# Side-chain replacements in a nanobody against a helix-turn-helix protein

The site on this helix-turn-helix protein from Eubacteriales posed a problem of mixed chemistry. Its helices, strands and loops set hydrophobic side chains beside charges of both signs, so a binder had to cover greasy surface without leaving polar groups stranded away from water.

Target sequence: MPVFRVPKRNNYTVMSNVHLRDPNLSLKAKGLLSYMLSNPDDWDYSIRGLASQNRDGLDSVRTGLKELEAHHYLKREKVRDAQGHIIDYDYQIFEQPFS

Starting nanobody (VHH): EVQLVESGGGVVQPGRSLRLSCAASGFEIEVYMMHWVRQAPGKGLEWIGNIDFMDEINYNPSLKSLVTISRDDSTNTLYLQMNSLRAEDTAIYYCAKRRGSRLGNGGGDYFGYWGKGTLVTVSS

Predicted structure:
Amino acid sequence: MPVFRVPKRNNYTVMSNVHLRDPNLSLKAKGLLSYMLSNPDDWDYSIRGLASQNRDGLDSVRTGLKELEAHHYLKREKVRDAQGHIIDYDYQIFEQPFS
Amino acid sequence: EVQLVESGGGVVQPGRSLRLSCAASGFEIEVYMMHWVRQAPGKGLEWIGNIDFMDEINYNPSLKSLVTISRDDSTNTLYLQMNSLRAEDTAIYYCAKRRGSRLGNGGGDYFGYWGKGTLVTVSS
């Protein structure tokens, strides 16, 4: 019986099964979240980049992101100026639904 | 090359409405947060509102009853509808693009690209 040892592996991700087993997420949303989680933490996401790298249109990616937000896998954090105006959002993705 | 060209300004009477346009080239406006700002003579910049890539719109509370922001992705054009104009609405109106399109690009409040502006004069 040979003993297989993988001396080095690259190009893989270990991720939570929570979103993969969430019956309320579409396959699109599961795939989109999984792809986003597979990239480095400092990777710069763009809706165009997500669309082009996954053979999706911009509307398809936008719909998937909205689904993830609705199910608490994506959160928009408001960024405010000194007058309290919402001038931007910070977007965060999660492996598990946030409360 | 990123370009923003505002248009639709001019001289209008108080109480009238006006729609400003911002034609964008060199990028797709639907993937960025886009802003309207204005500068009255001798004043600093006043933020009017924005629209993000997920179609969430925010307004300056002091202007929210007077303005409507919309976007036409097919013509790559941002709009500002202004109603019930007053003399104090006389200003140069600019559209601006936020630097970057990154999801989670937080705290980046510097506008990287501006148009030349379009002058709106509200005068009887």
């Amino acid at each position: 019986m040979p003993v297989f040892r993988v001396p080095k592996r690259n190009n893989y991700t270990v991720m939570s099964n929570v979103h993969l087993r969430d019956p309320n997420l579409s396959l699109k949303a599961k795939g989109l979240l999984s792809y986003m989680l597979s990239n480095p933490d400092d990777w710069d996401y763009s809706i165009r980049g997500l669309a082009s790298q996954n053979r999706d249109g911009l509307d398809s990616v936008r719909t998937g992101l909205k689904e993830l937000e609705a199910h608490h896998y994506l959160k928009r954090e408001k960024v405010r100026d000194a007058q309290g105006h919402i001038i931007d959002y910070d977007y965060q993705i999660f492996e598990q639904p946030f409360s | 090359e990123v370009q923003l060209v505002e248009s639709g300004g001019g001289v209008v009477q108080p109480g009238r409405s006006l729609r400003l346009s911002c034609a964008a080239s060199g990028f797709e406006i639907e993937v960025y947060m886009m802003h309207w700002v204005r500068q009255a003579p001798g004043k600093g910049l006043e933020w009017i509102g924005n629209i993000d890539f997920m179609d969430e719109i925010n307004y300056n509370p002091s202007l929210k009853s007077l303005v409507t922001i919309s976007r036409d992705d097919s013509t790559n054009t941002l709009y500002l509808q202004m109603n019930s104009l007053r003399a104090e609405d006389t200003a140069i109106y600019y559209c601006a693009k936020r630097r970057g399109s990154r999801l989670g690009n937080g705290g980046g409040d510097y506008f990287g690209y501006w148009g030349k502006g379009t002058l709106v004069t509200v005068s009887s």

All structures and binding effects here were model predictions, and experiments might show otherwise. Numbering is sequential along each chain and follows no antibody scheme. Each design was made from the best one so far, called the reference.

## G106H

With G106H, predicted affinity rose far above that of the starting nanobody. In the binder's CDR3, Gly106 had no stable contact, whereas histidine brushed the target's strand residues Asp88 and Asp90. In CDR2, binder Met54 also settled against target Glu69, and binder Glu56 against target Arg76. The light histidine contacts hardly explained so large a gain; replacing a flexible glycine may also have steadied the loop. This design became the reference.

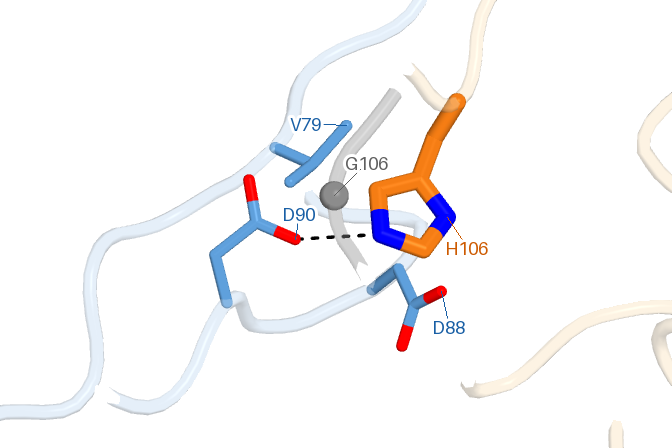
G106H near target Val79, Asp88 and Asp90, with the old binder laid onto the new pose, the old side chain gray, the new one orange and target residues blue. Here and below, any dashes link polar atoms that lie close in one sampled model; a bond that most other predictions lack is treated as absent in the text.

## E56V

E56V yielded a binder predicted to grip less firmly than the reference. Valine in CDR2 lay against target Arg76 and Tyr89 but could not keep glutamate's salt bridge to Arg76, and binder Met54 lost contact with target Glu69 and Arg76. Nonpolar contact apparently made a poor substitute for a polar bond here.

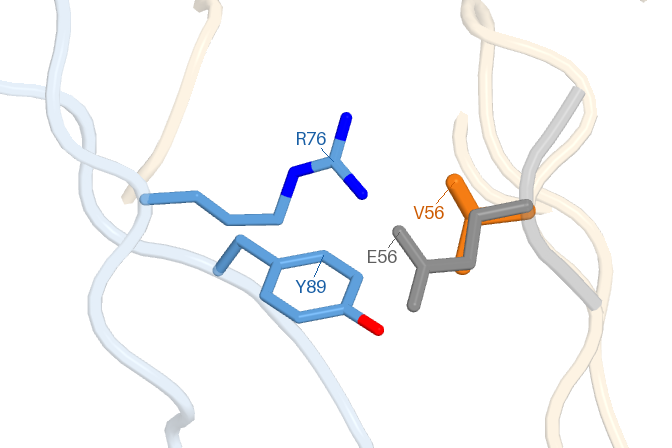
E56V beside target Arg76 and Tyr89.

## R98N

In the model, R98N seemed favorable to binding. The CDR3 arginine had formed a salt bridge with target Asp88, while asparagine hydrogen-bonded to the backbone of target Ile87. Further along, binder Ser101 gained a backbone hydrogen bond with target Ile47, and binder Leu103 reached that same residue. The shorter side chain may have let CDR3 seat more closely. R98N joined G106H in the reference.

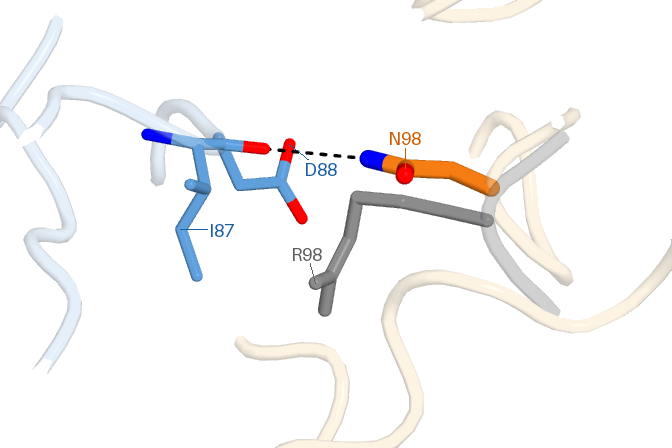
R98N beside target Ile87 and Asp88.

## N98Y

When the binder carried N98Y, its computed affinity fell. Tyrosine rested on target Ile87 but gave up asparagine's hydrogen bond. The backbone bonds from binder Ser101 to target Ile47 and from binder Leu103 to target Tyr45 also went, as did that leucine's contact with Ile47. Together with the arginine result, this suggested that bulk here disturbed the loop, and Asn98 stayed.

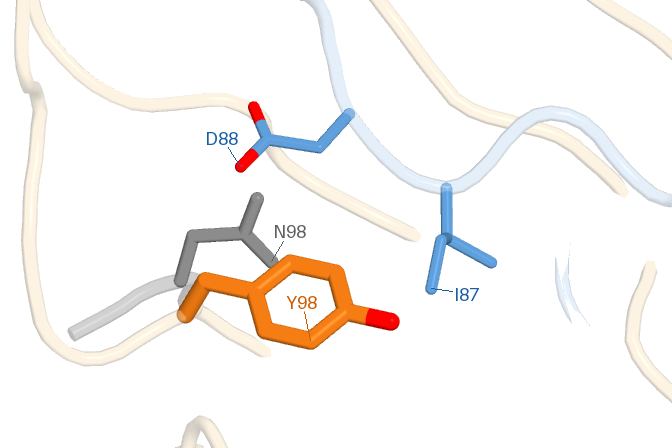
N98Y beside target Ile87 and Asp88.

## E56T/N105P

E56T/N105P gave a binder expected to hold the target more firmly. Binder Thr56 replaced the salt bridge to target Arg76 with a hydrogen bond, which valine could not have offered. In CDR3, Pro105 sat against target Asp90, where asparagine had only grazed it. Binder Asn98 gained a hydrogen bond to target Asp88, while binder Leu103 and Phe111 reached target Leu50 and Ile87, respectively.

Proline may have stiffened the loop usefully, but neither replacement was tested alone. Both entered the reference.

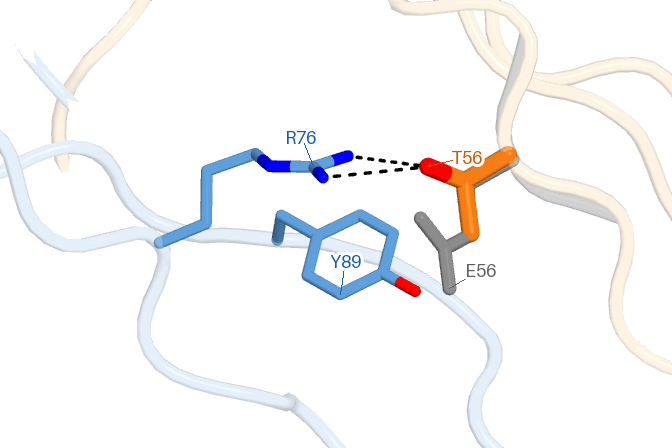
E56T beside target Arg76 and Tyr89.

## R102S

R102S appeared inconsequential for modelled binding. This CDR3 position traded a salt bridge with the target's loop residue Asp44 for a hydrogen bond, and binder Ser101 lost its backbone bond to target Ile47. A neutral polar partner for the aspartate seemed sufficient, though the reference kept arginine.

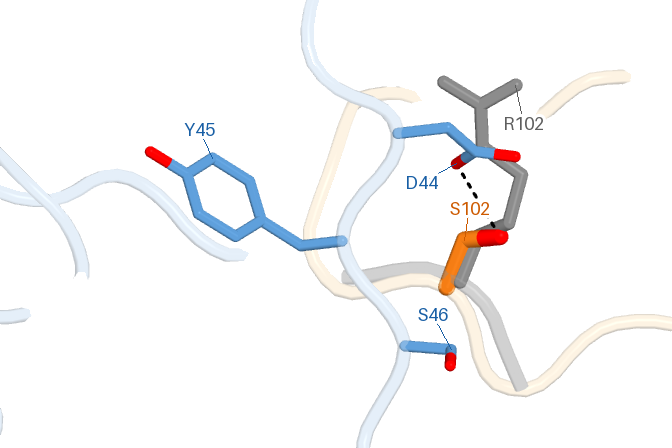
R102S near target Asp44, Tyr45 and Ser46.

## T56Y

With T56Y, predicted affinity held about steady. Threonine's hydrogen bond to target Arg76 gave way to one with Glu69, and the ring lay against target Glu69, Arg76 and Tyr89. Binder Asp52 and Met54, however, lost their interactions with that arginine. The gains and losses may have cancelled, and Thr56 remained.

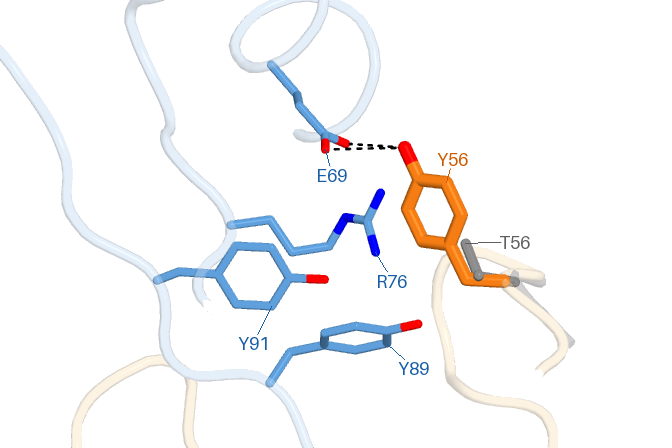
T56Y among target Glu69, Arg76, Tyr89 and Tyr91.

## N58Y

N58Y produced a binder with a weaker predicted grip. The CDR2 asparagine had touched target Ile86 and hydrogen-bonded to Tyr89. Tyrosine kept the first contact but bonded to the target's loop residue His85 instead. Although nearby binder residues gained contacts with that loop, binder Phe111 left target Ile87. The additions apparently did not repay the losses, so the replacement was dropped.

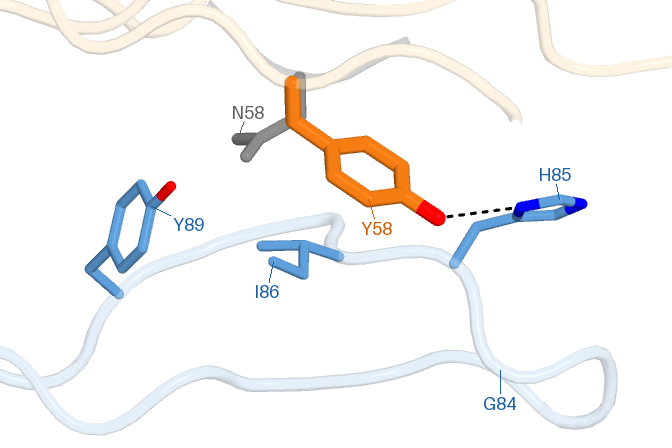
N58Y near target Gly84, His85, Ile86 and Tyr89.

## F53I/L103V

The predictions made F53I/L103V look strongly unfavorable to binding. Phe53 in CDR2 had spanned the target's helical residues Ile47, Leu58, Val61, Arg62 and Leu65. Isoleucine kept the backbone bond to Arg62, but its side chain reached only Ile47 and Tyr91.

Leu103 in CDR3 had touched target Tyr45, Ile47, Leu50 and Tyr91 and made backbone bonds with both tyrosines. Valine retained only a contact with Tyr91. These smaller, beta-branched residues probably underfilled the hydrophobic surface, though their shares of the loss could not be separated. Neither was kept.

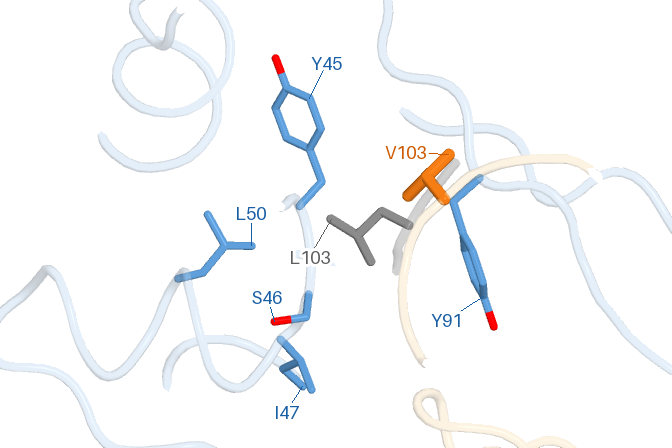
L103V among target Tyr45, Ile47, Leu50 and Tyr91.

## E28D/F53N

Once the binder carried E28D/F53N, its computed affinity fell steeply. In the reference, Glu28 in CDR1 formed a salt bridge with target Arg48, and binder Phe53 covered the helical patch. The variant could not be placed reliably, so its contacts were unknown. A shortened acid and a polar amide facing hydrophobic surface were both plausible causes, and the pair was discarded.

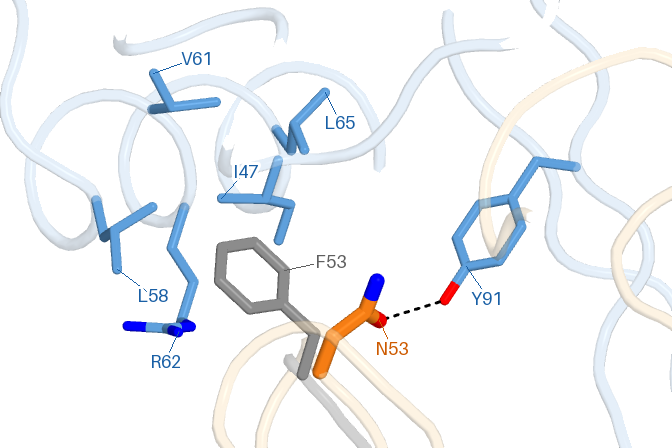
F53N with target Ile47, Leu58, Val61, Arg62, Leu65 and Tyr91.

## M54F

M54F yielded a binder predicted to grip about as firmly as the reference. Phenylalanine preserved the CDR2 methionine's contacts with target Leu65, Lys66 and Arg76, adding Glu69, Tyr91 and a backbone hydrogen bond to Lys66. Another large nonpolar residue thus seemed acceptable, but the extra contacts brought no clear benefit, and Met54 stayed.

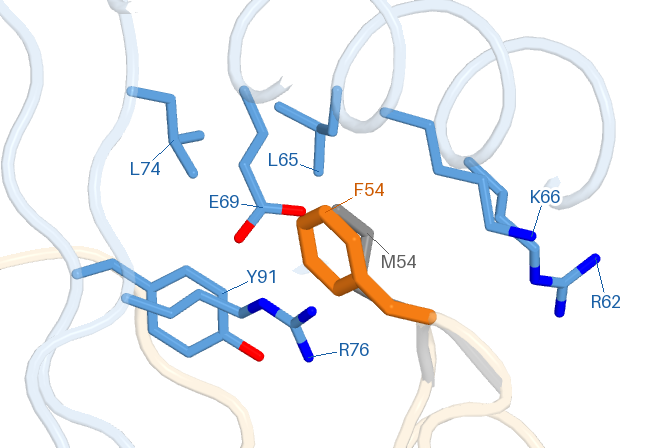
M54F among target Leu65, Lys66, Glu69, Arg76 and Tyr91.

## D52Q/P105L

Placed in the reference, D52Q/P105L seemed highly unfavorable to modelled binding. In CDR2, glutamine stayed against target Tyr89 but exchanged aspartate's salt bridge with Arg76 for hydrogen bonds to Arg76 and Tyr91. Binder Leu105 only skimmed target Asp44 and Asp90, whereas proline had rested on Asp90. Binder Asn98, Ser101 and Phe111 also lost contacts, hinting at a wider CDR3 shift. Either replacement could have been responsible, and both were left behind.

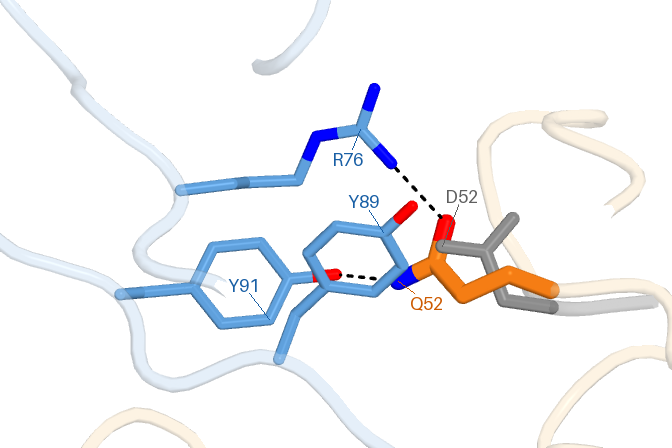
D52Q beside target Arg76, Tyr89 and Tyr91.

## E30H/R102E

With E30H/R102E, expected affinity dropped sharply. In CDR1, histidine still touched target Leu58 but lost glutamate's salt bridge to Arg62. Binder Glu102 put a negative charge beside target Asp44, where arginine had paired with it, and other CDR3 contacts disappeared. Since serine had been tolerated at 102, repulsion seemed likelier than a need for arginine, although the CDR1 change could also have mattered. The reference was unchanged.

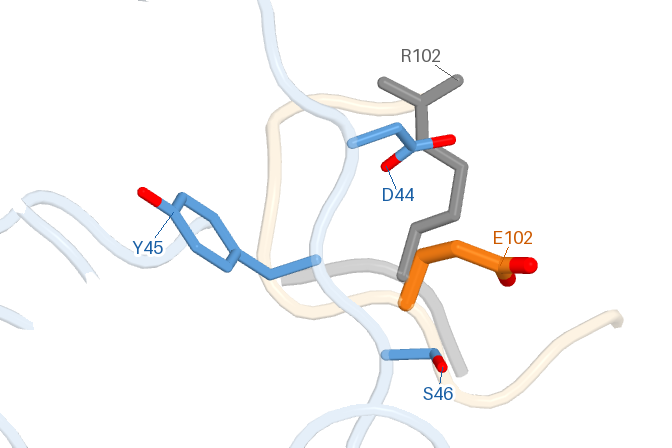
R102E near target Asp44, Tyr45 and Ser46.

## S101I

S101I gave a binder computed to hold on less firmly. Isoleucine touched target Ile47 but lost serine's backbone bond to it. Binder Arg102 also lost its salt bridge to target Asp44, Leu103 its backbone bond to target Tyr45, and Tyr110 its contact with target Val79. R102S had shed the Ile47 bond without evident cost, so the broader disturbance of CDR3 was the likelier explanation. Serine was retained.

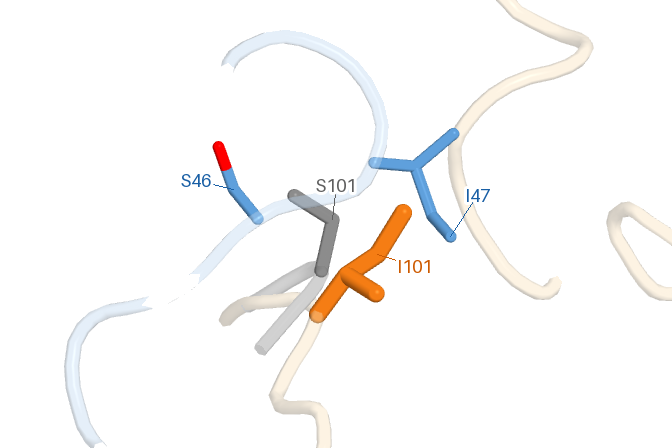
S101I beside target Ser46 and Ile47.

## M54Q/T56W

M54Q/T56W appeared very unfavorable to predicted binding. Binder Gln54 hydrogen-bonded to the backbone of target Arg62 but abandoned methionine's contacts with Leu65 and Arg76. Binder Trp56 lay against target Arg76 and Tyr89 without threonine's hydrogen bond. Nearby, binder Asp52 lost its salt bridge, and Phe53 slipped off target Leu58 and Val61. The pair seemed to unsettle CDR2 broadly and was not carried forward.

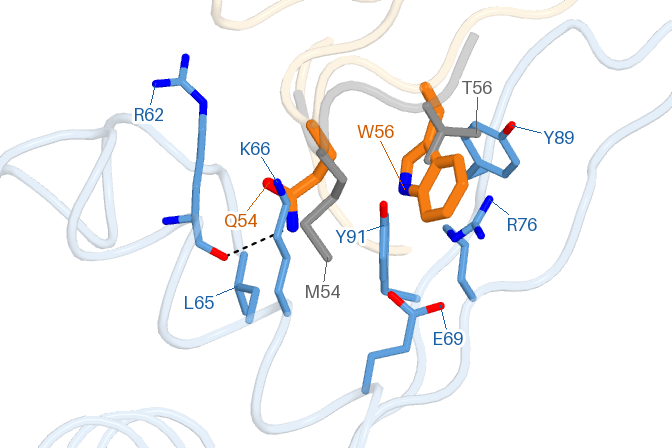
M54Q/T56W among target Arg62, Leu65, Lys66, Arg76 and Tyr89.

## M54E

When the binder carried M54E, its modelled affinity fell far below the reference. Glutamate kept contact with target Lys66 and formed a salt bridge with Arg76, but it left Leu65 and approached the negatively charged Glu69. Lost hydrophobic contact and repulsion probably outweighed the new ion pair, so methionine remained.

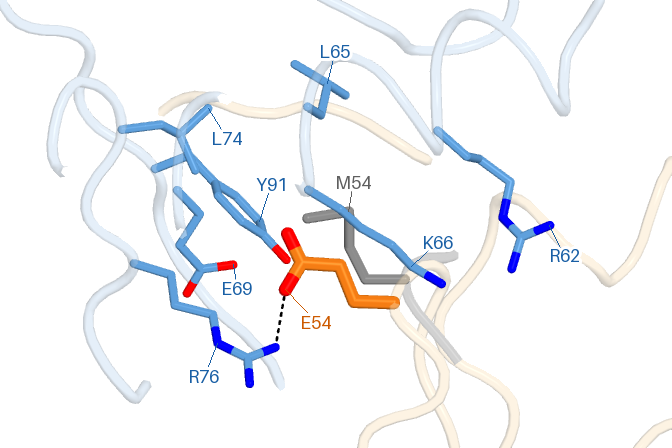
M54E among target Leu65, Lys66, Glu69 and Arg76.

## N58W

N58W yielded a binder with a looser predicted grip and was set aside. Like asparagine, tryptophan touched target Ile86 and hydrogen-bonded to Tyr89, and it also reached Lys78. Binder Asn98 lost its bond to target Asp88, but the local contacts did not explain the decline. Taken with N58Y, it suggested that large aromatic residues fitted poorly here.

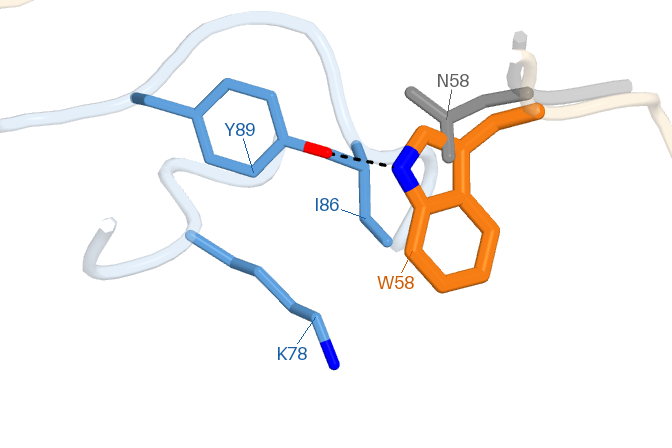
N58W near target Lys78, Ile86 and Tyr89.

## M54N

In the model, M54N seemed strongly unfavorable to binding. Asparagine hydrogen-bonded to target Glu69 and Tyr91 but lost methionine's contacts with Leu65 and Arg76, while binder Asp52 came away from target Arg76 and Tyr89. Because this neutral residue also fared badly, the common problem at 54 was probably lost nonpolar bulk against the target's Leu65, which methionine and phenylalanine both reached.

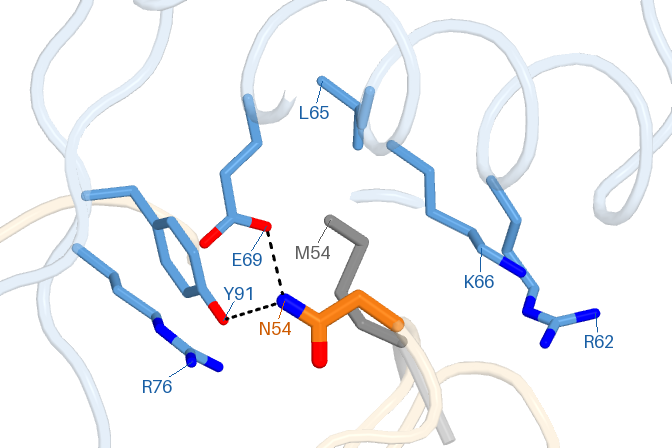
M54N among target Leu65, Lys66, Glu69, Arg76 and Tyr91.

## The resulting design and the target's preferences

The best design overall was E56T/R98N/N105P/G106H, predicted to bind far better than the starting nanobody.

Final sequence: EVQLVESGGGVVQPGRSLRLSCAASGFEIEVYMMHWVRQAPGKGLEWIGNIDFMDTINYNPSLKSLVTISRDDSTNTLYLQMNSLRAEDTAIYYCAKNRGSRLGPHGGDYFGYWGKGTLVTVSS

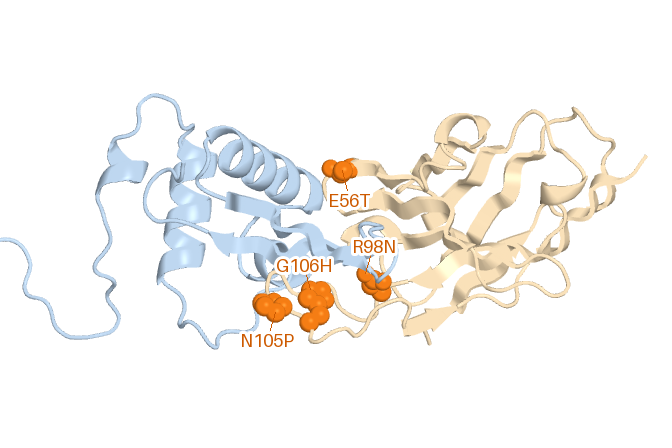
The whole final complex, with the target pale blue, the binder pale orange and the side chains that differ from the start as orange spheres.

The predictions favored a hydrophobic core built from binder Phe53 on the target's helices, Leu103 among target Tyr45, Ile47, Leu50 and Tyr91, and methionine or phenylalanine at 54 against target Leu65. The evidence was clearest at 54, since 53 and 103 were changed only in paired designs.

Around that core, they favored matched polar groups. Binder Glu28, Glu30 and Asp52 paired with target Arg48, Arg62 and Arg76, respectively, although none was tested alone. Binder position 56 suited a hydrogen-bonding threonine or tyrosine, and 58 a compact asparagine. In CDR3, the preferred set was Asn98, Ser101, arginine or serine at 102, Pro105 (introduced together with Thr56) and His106, which in the final complex hydrogen-bonded to target Asp88.

The predictions disfavored polar residues at binder position 54, valine at 56, and bulky residues at 58, 98 or 101. Paired designs also cautioned against shrinking 53 and 103 or placing an acid opposite target Asp44. A side chain that added contacts of its own often brought no predicted gain when its neighbors lost theirs.